# Mutating a nanobody against a DUF4357 domain-containing protein

The target is a DUF4357 domain-containing protein from Bacilli, possibly a single domain of it.

Target sequence: MIVGTLGYRVFVPMVKKVEQDLSDDHSTYLYLKRKTKKSNRTVEAICERTSEGFVVLEGSCVEVIDSPVIPASLQELRKELIEANVIRNGILQEKQLFSSPSYAAAFVLGMNTNGRTDWRDKNGRTLKELEELIDE

Starting nanobody: QVQLQESGGGLVQAGGSLRLSCAASGITISNARLAWYRQTPGKQRERIAIITASGDTDYVDSVKGRFTISRDDAKNTMYLQMNSLIPEDTAVYYCNLVDFEGPPFSDFWGRGTQVTVSS

In silico complex, binder last:
Amino acid sequence: MIVGTLGYRVFVPMVKKVEQDLSDDHSTYLYLKRKTKKSNRTVEAICERTSEGFVVLEGSCVEVIDSPVIPASLQELRKELIEANVIRNGILQEKQLFSSPSYAAAFVLGMNTNGRTDWRDKNGRTLKELEELIDE
Amino acid sequence: QVQLQESGGGLVQAGGSLRLSCAASGITISNARLAWYRQTPGKQRERIAIITASGDTDYVDSVKGRFTISRDDAKNTMYLQMNSLIPEDTAVYYCNLVDFEGPPFSDFWGRGTQVTVSS
């Protein structure tokens, strides 16, 4: 449980917040790389696991297709972000929070998918693999 | 070990041009996401140009039409051509590489090169 005391001076006493945000850890990062048939484009994205969910980071690719088959809430979000230029040239300009890895994956891929197999930690292990280790 | 080394920075008069280079060693850039960031004192680091492995590019509005990101896979080097420079472009410029060919997946940064645009 995170007590909402991020940036404890004890935890990061000698680092300015701006620099800490850019240089912090990659241990919570998850990576997605998947080639889509619709655009012949490789979608490359990074999200960060947090206590609040899965945060897709700026600079991530977002597959932009007409009429994607994904939940209506994601369709509407993608449309709003495109109109606001937060998704521009297939690239996310501002981070976006999702409640699940599948929503985060569907957001970037423009298709329903199993985010537990799409997102991998830095060592290449899928979320499914990590959860299976915990089931024992 | 992976290293990214920027070069080509320096002092230039407003209206001038510079070309920054980012030479990579210990890793191939051909399938990487590549980007240029810049930082001025007291501000957060800003991504100004990006090129994906698939060749998609994007620029922030403040540099669009003046700056061009490119890559030369044979030289394992990324470039930023900067034209029509203005004093507001004064910053430390960093190259960034994200390796999606992992594992391990990694986010690498250069040490930065200073660009100073005098009026």

The site combines target strands, including Tyr31, Lys33, Arg41 and Glu44 to Ile46, with loops around Glu58, Arg88 and Lys122. Numbering is sequential along each chain, with no antibody scheme applied. All structures and binding effects are computed, not measured. Each step mutates the nanobody's parent sequence, the best design up to that point.

## Step 1: Val98Asp

Val98, in CDR3, packs against target Ile46. With aspartate there, the nanobody is predicted to be a far poorer binder than the parent sequence. No reliable pose emerges, probably because a charge is costly beside this hydrophobic side chain.

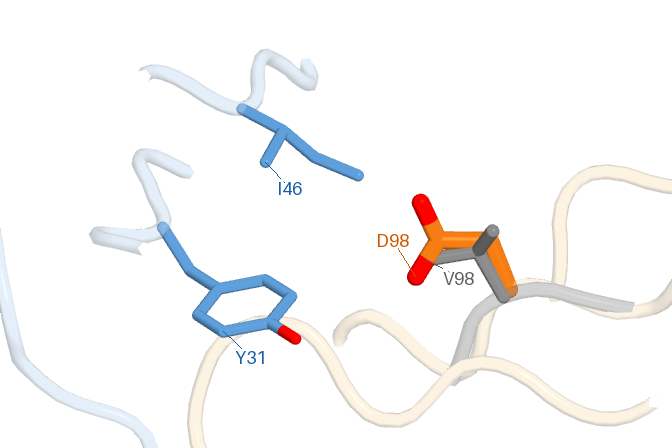
Val98Asp overlaid on the parent pose near Tyr31 and Ile46, with the old side chain gray, the new one orange and target residues blue. Here and below, any dashes link polar atoms that lie close in one sampled model; the discussion ignores those that don't recur across predictions.

## Step 2: Ser54Tyr

Ser54, in CDR2, grazes target Arg41 and Thr42. Predicted binding after the mutation is weaker. The tyrosine packs on both and hydrogen-bonds to Thr42, but CDR3 loses its packing on target Ile46, Lys33 and Arg120. Accommodating the ring may pull CDR3 out of place.

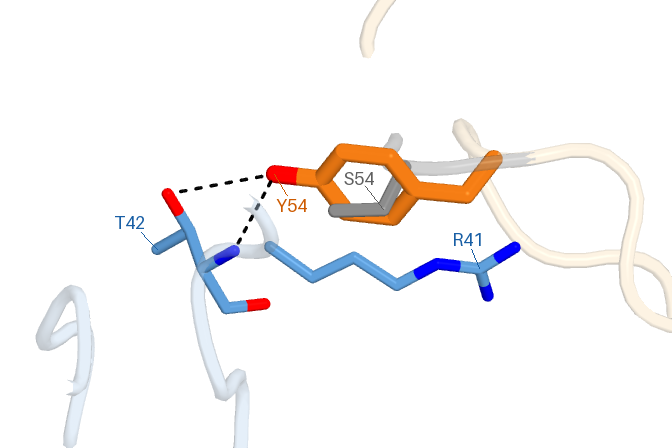
Ser54Tyr with target Arg41 and Thr42.

## Step 3: Phe100Tyr

Phe100, in CDR3, rests on target Lys33, Glu44, Ala45 and Ile46. The tyrosine variant is expected to underperform the parent sequence by a wide margin. Its placement is uncertain, suggesting that this patch cannot fit or satisfy an added hydroxyl.

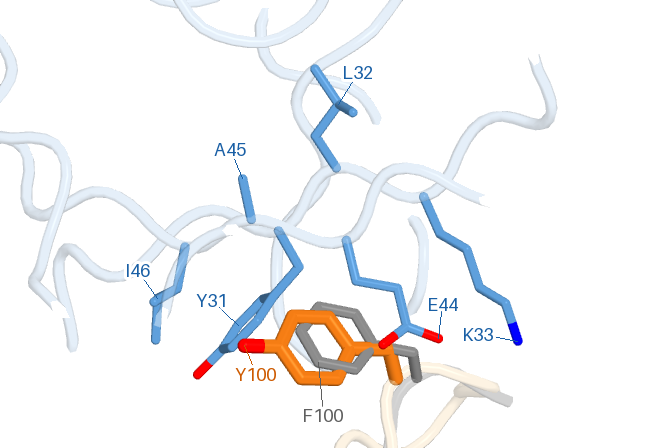
Phe100Tyr with target Tyr31 to Lys33 and Glu44 to Ile46.

## Step 4: Ala53Gly

Ala53, in CDR2, lightly touches target Glu44. Glycine is predicted to make a better binder and is carried forward. Its backbone hydrogen-bonds to Glu44, perhaps because losing the methyl group allows a closer approach.

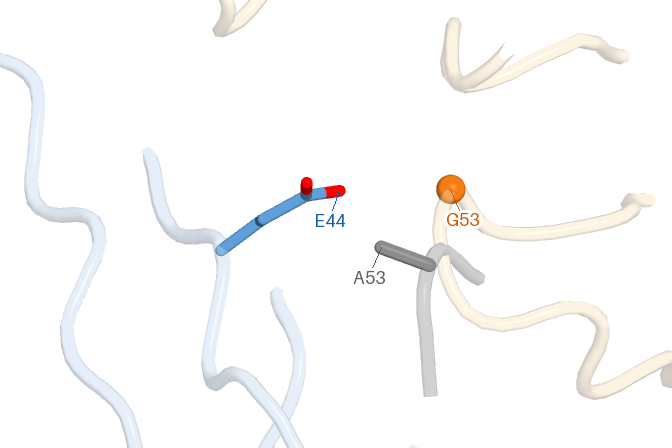
Ala53Gly with target Glu44.

## Step 5: Arg33Glu and Thr57Asp

Arg33, in CDR1, hydrogen-bonds to the backbone of target Gly59, while Thr57, in CDR2, brushes target Asn89 and Ile91. Computed binding is much weaker, and the model finds no convincing pose. Losing the arginine's hydrogen bond and adding acids near an already acidic surface could both contribute.

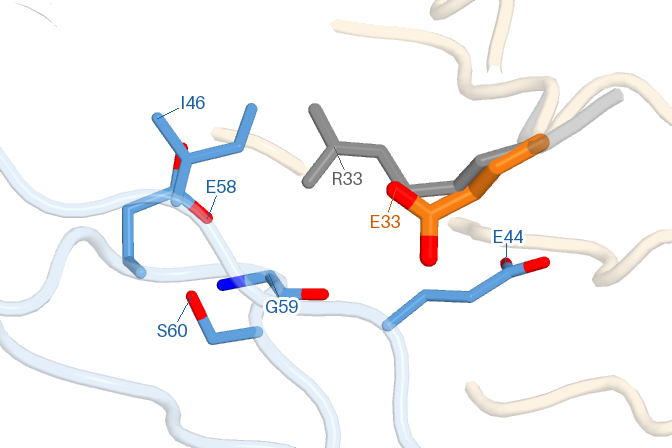
Arg33Glu overlaid on the parent pose, with target Glu44, Ile46 and Glu58 to Ser60.

## Step 6: Gly102Ser

Gly102, in CDR3, has no lasting target contact. The variant is predicted to perform like the parent sequence, which is retained. Serine also stays clear of the target, consistent with a tolerant position.

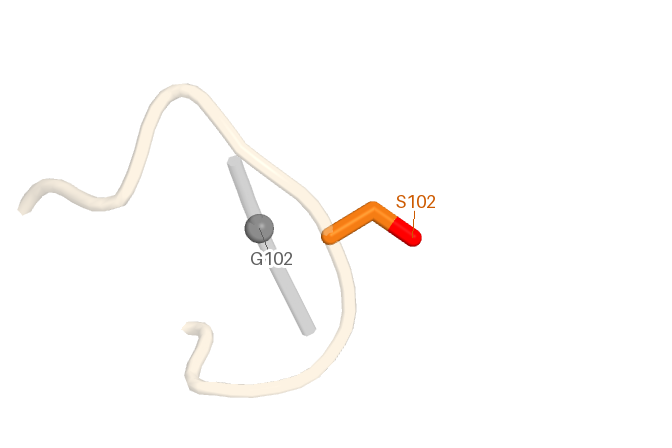
Gly102Ser, with no target residue close enough to draw.

## Step 7: Pro103Ala and Phe108Tyr

In CDR3, Pro103 packs on target Asn123 and Gly124, whereas Phe108 makes no persistent contact. The pair yields a far poorer predicted binder with no dependable pose. Losing proline's packing and rigidity is a plausible cause, though neither mutation is tested alone.

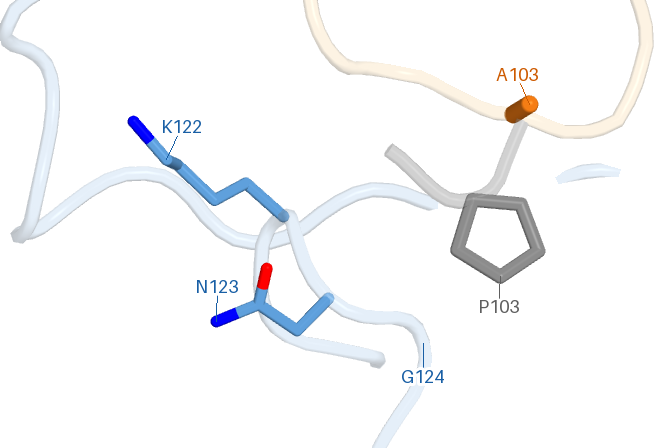
Pro103Ala overlaid on the parent pose, with target Lys122 to Gly124.

## Step 8: Gly53Ile and Phe100His

Gly53 bonds through its backbone to target Glu44, and Phe100 covers target Tyr31 and Glu44 to Ile46. Modelled binding is much weaker. The nanobody shifts, and isoleucine packs on Thr42 and Glu44 without the hydrogen bond. Histidine keeps only Glu44, and CDR3 loses its salt bridge to target Lys33 and its packing on Gly124. Crowding at 53 and polarity at 100 may both be responsible.

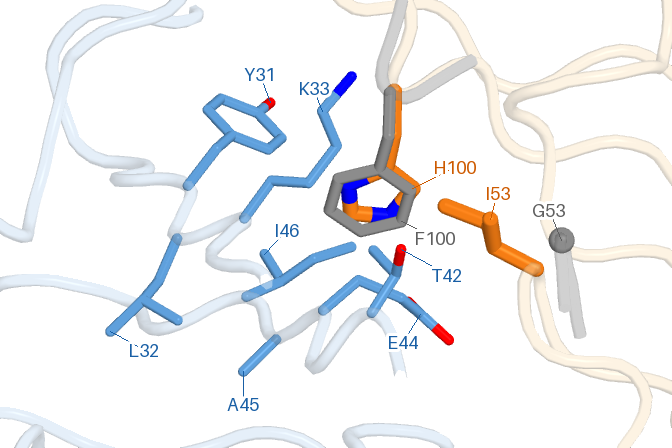
Gly53Ile and Phe100His with target Tyr31 to Lys33, Thr42 and Glu44 to Ile46.

## Step 9: Arg33Leu, Ile50Asn and Phe100His

Arg33 bonds to target Gly59, Ile50 in CDR2 packs on target Gly59 and Ile91, and Phe100 occupies the patch around target Ile46. The variant is predicted to fall far below the parent sequence, and its pose is unresolved. A hydrogen-bond donor disappears while hydrophobic side chains turn polar, and any of these changes could matter.

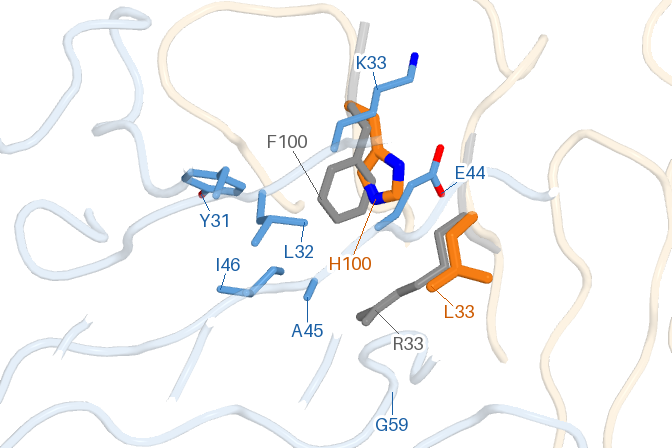
Arg33Leu and Phe100His overlaid on the parent pose, with target Tyr31 to Lys33, Glu44 to Ile46 and Gly59.

## Step 10: Ile50Val, Val98Phe and Pro103Tyr

Ile50 lies against target Gly59 and Ile91, Val98 against Ile46, and Pro103 against Asn123 and Gly124. The expected result is a much poorer binder. The new rings also reach target Tyr31 and Lys122, but valine scarcely meets Ile91. The pose moves, breaking the hydrogen bond between framework Tyr37 and target Glu58. Added bulk may prevent the original fit.

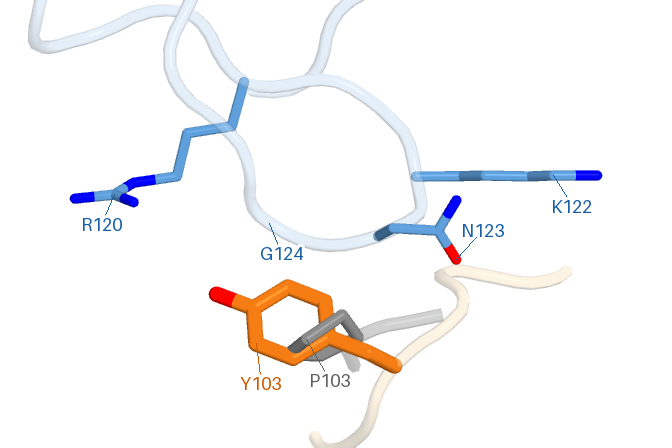
Pro103Tyr with target Arg120 and Lys122 to Gly124.

## Step 11: Asn31Tyr and Phe100Leu

Asn31, in CDR1, skims target Glu44, which Phe100 contacts along with Tyr31, Ala45 and Ile46. Predicted binding is far weaker. The new tyrosine makes only glancing contact. Leucine gains packing and a backbone hydrogen bond with target Lys33 but leaves Ala45 and Ile46, so it may be too small for the patch.

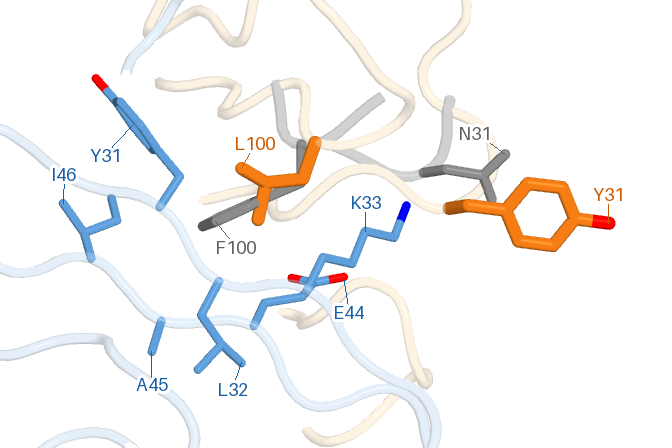
Asn31Tyr and Phe100Leu with target Tyr31 to Lys33 and Glu44 to Ile46.

## Step 12: Asp56Gln, Phe100His and Glu101Tyr

Asp56 in CDR2 and Glu101 in CDR3 form salt bridges with target Arg41 and Lys33, respectively, while Phe100 packs around target Ile46. In the model, the variant greatly underperforms the parent sequence and cannot be placed reliably. Removing both charges and the phenyl ring probably sacrifices too many anchors.

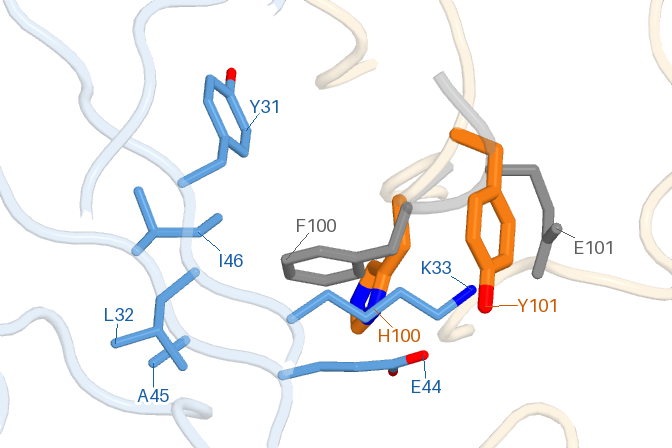
Phe100His and Glu101Tyr overlaid on the parent pose, with target Tyr31 to Lys33 and Glu44 to Ile46.

## Step 13: Asp56Glu, Asp99Asn and Gly102Ser

Asp56 pairs with target Arg41, while CDR3's Asp99 and Gly102 have no stable contacts. The combination gives a better predicted binder and becomes the parent sequence. Glu56 keeps the salt bridge and adds packing on Arg41, although nanobody Thr52 loses target Cys61 and Ile91. Asn99 and Ser102 remain off the target, and the contacts do not clearly explain the gain.

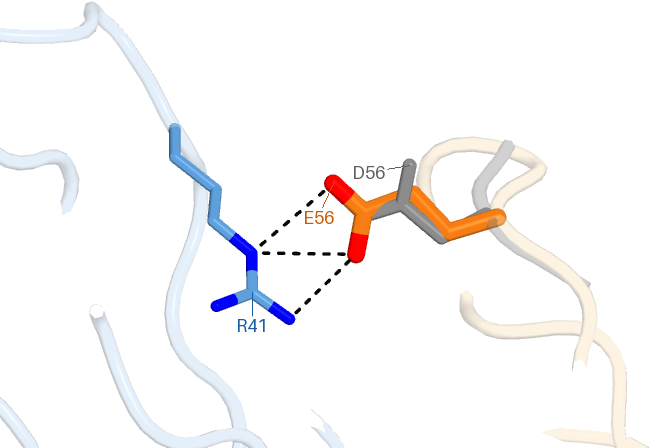
Asp56Glu with target Arg41.

## Step 14: Thr57Ile

Thr57 just reaches target Asn89. Computed binding is about the same with isoleucine, so the mutation is not kept. The contact stays marginal, and Thr52 regains target Cys61 and Ile91 without evident benefit.

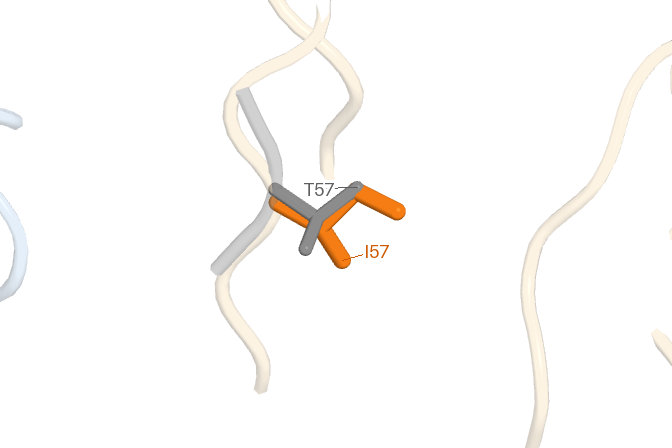
Thr57Ile, with no target residue near enough to show.

## Step 15: Thr57Leu and Phe108Ser

Thr57 grazes target Asn89, and Phe108 has no regular partner. The variant is predicted to outperform the parent sequence and replaces it. Leu57 still only brushes Asn89, and Ser108 lightly touches target Asp24. Nanobody Asp107 gains packing on target Tyr29, which may help, although framework Arg47 nears the like-charged target Arg88. Neither mutation can be credited alone.

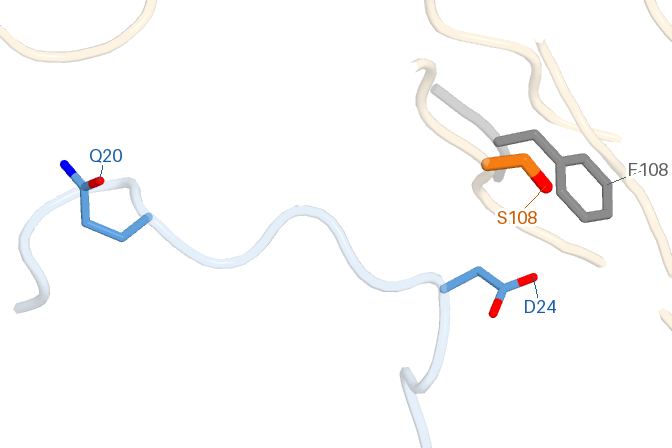
Phe108Ser with target Gln20 and Asp24.

## Step 16: Glu56Asp

Glu56 forms a salt bridge with target Arg41. The reversion is predicted to be on par with the parent sequence, and Glu56 stays. Aspartate keeps the bridge, and nanobody Arg47 no longer lies close to target Arg88. Charge appears to matter more than length here, so the longer acid is unlikely to explain step 13 by itself.

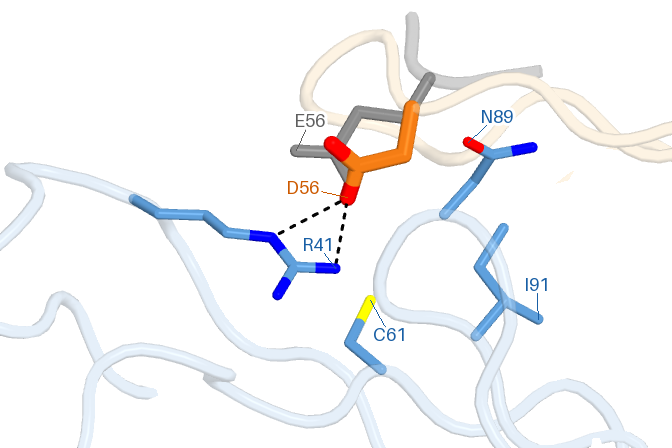
Glu56Asp with target Arg41, Cys61, Asn89 and Ile91.

## Step 17: Tyr59Ile and Phe105Ser

Tyr59, in CDR2, hydrogen-bonds through its backbone to target Arg88. Phe105, in CDR3, packs on target Tyr31, Arg120 and Lys122 and shares a backbone hydrogen bond with Lys122. Modelled binding is weaker. Isoleucine loses the Arg88 bond. Serine retains Tyr31 and the backbone bond but gives up the other packing, and Asp107 leaves target Tyr29. These losses seem to outweigh new contacts by nanobody Ser54 and Glu56.

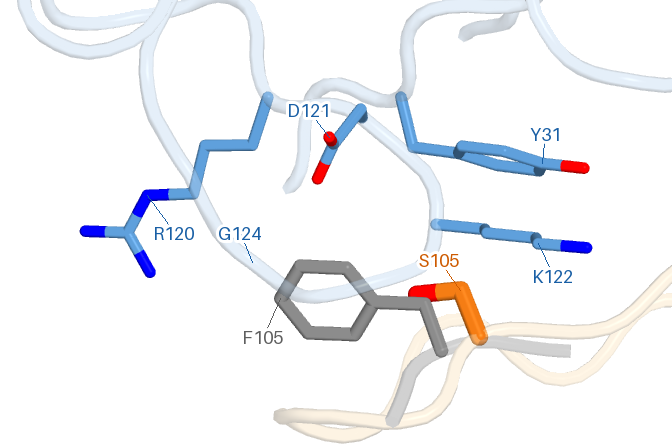
Phe105Ser with target Tyr31, Arg120 to Lys122 and Gly124.

## Step 18: Leu57Ile, Phe100Leu and Pro104Ile

Leu57 brushes target Asn89, Phe100 spans target Tyr31, Lys33 and Glu44 to Ile46, and CDR3's Pro104 grazes target Lys122 and Asn123. The variant is expected to trail the parent sequence badly. Both isoleucines remain peripheral, Leu100 again misses Ala45 and Ile46, and Pro103 comes off target Asn123 and Gly124. Reduced coverage and a looser loop are plausible causes.

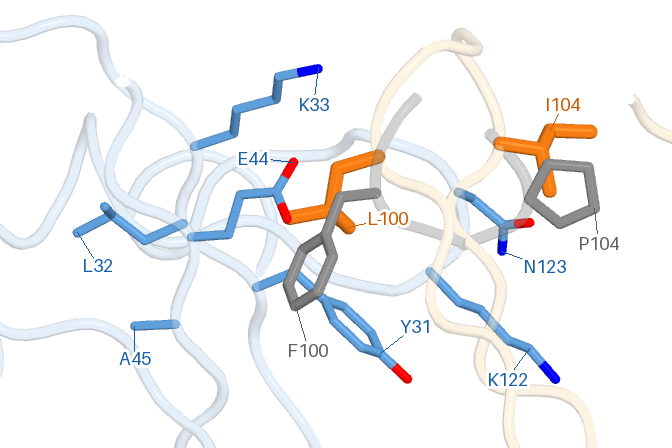
Phe100Leu and Pro104Ile with target Tyr31 to Lys33, Glu44, Ala45, Lys122 and Asn123.

## The final design and the target's preferences

The best design comes from step 15 and carries Ala53Gly, Asp56Glu, Thr57Leu, Asp99Asn, Gly102Ser and Phe108Ser. It is predicted to bind far better than the starting nanobody, with a confidently modelled interface.

Final sequence: QVQLQESGGGLVQAGGSLRLSCAASGITISNARLAWYRQTPGKQRERIAIITGSGELDYVDSVKGRFTISRDDAKNTMYLQMNSLIPEDTAVYYCNLVNFESPPFSDSWGRGTQVTVSS

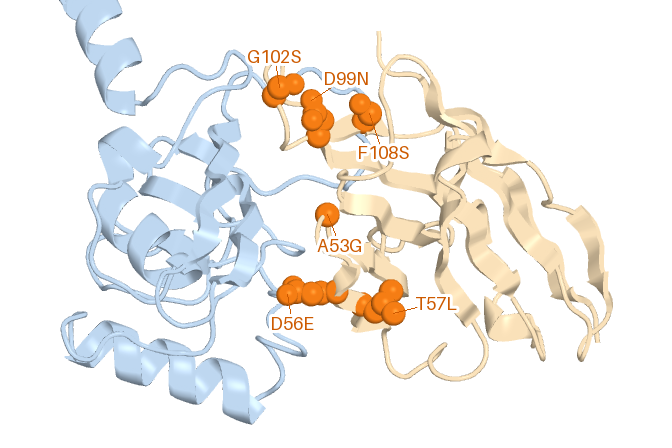
The final complex, with the target pale blue, the nanobody pale orange and side chains that differ from the start as orange spheres.

The predictions favor a closely fitted hydrophobic CDR3, with Val98 on target Ile46 and Phe100 across the neighboring strands. Every variant replacing Phe100 fares much worse, even with tyrosine as the sole change. Pro103 and Phe105 appear suited to the target loop from Arg120 to Gly124, and Ile50 to target Gly59 and Ile91, though these are only changed in combinations.

Around this core, the models favor acids at nanobody positions 56, 58 and 101, facing target Arg41, Arg88 and Lys33. They retain Arg33 against the target's Gly59 backbone and Tyr37 and Arg47 against its Glu58, and they prefer glycine at 53 beside target Glu44. Positions 57 and 102 tolerate some variation. The predictions argue against charge at 98, a polar or smaller side chain at 100, and bulk at 54 that gains local contacts at the expense of CDR3.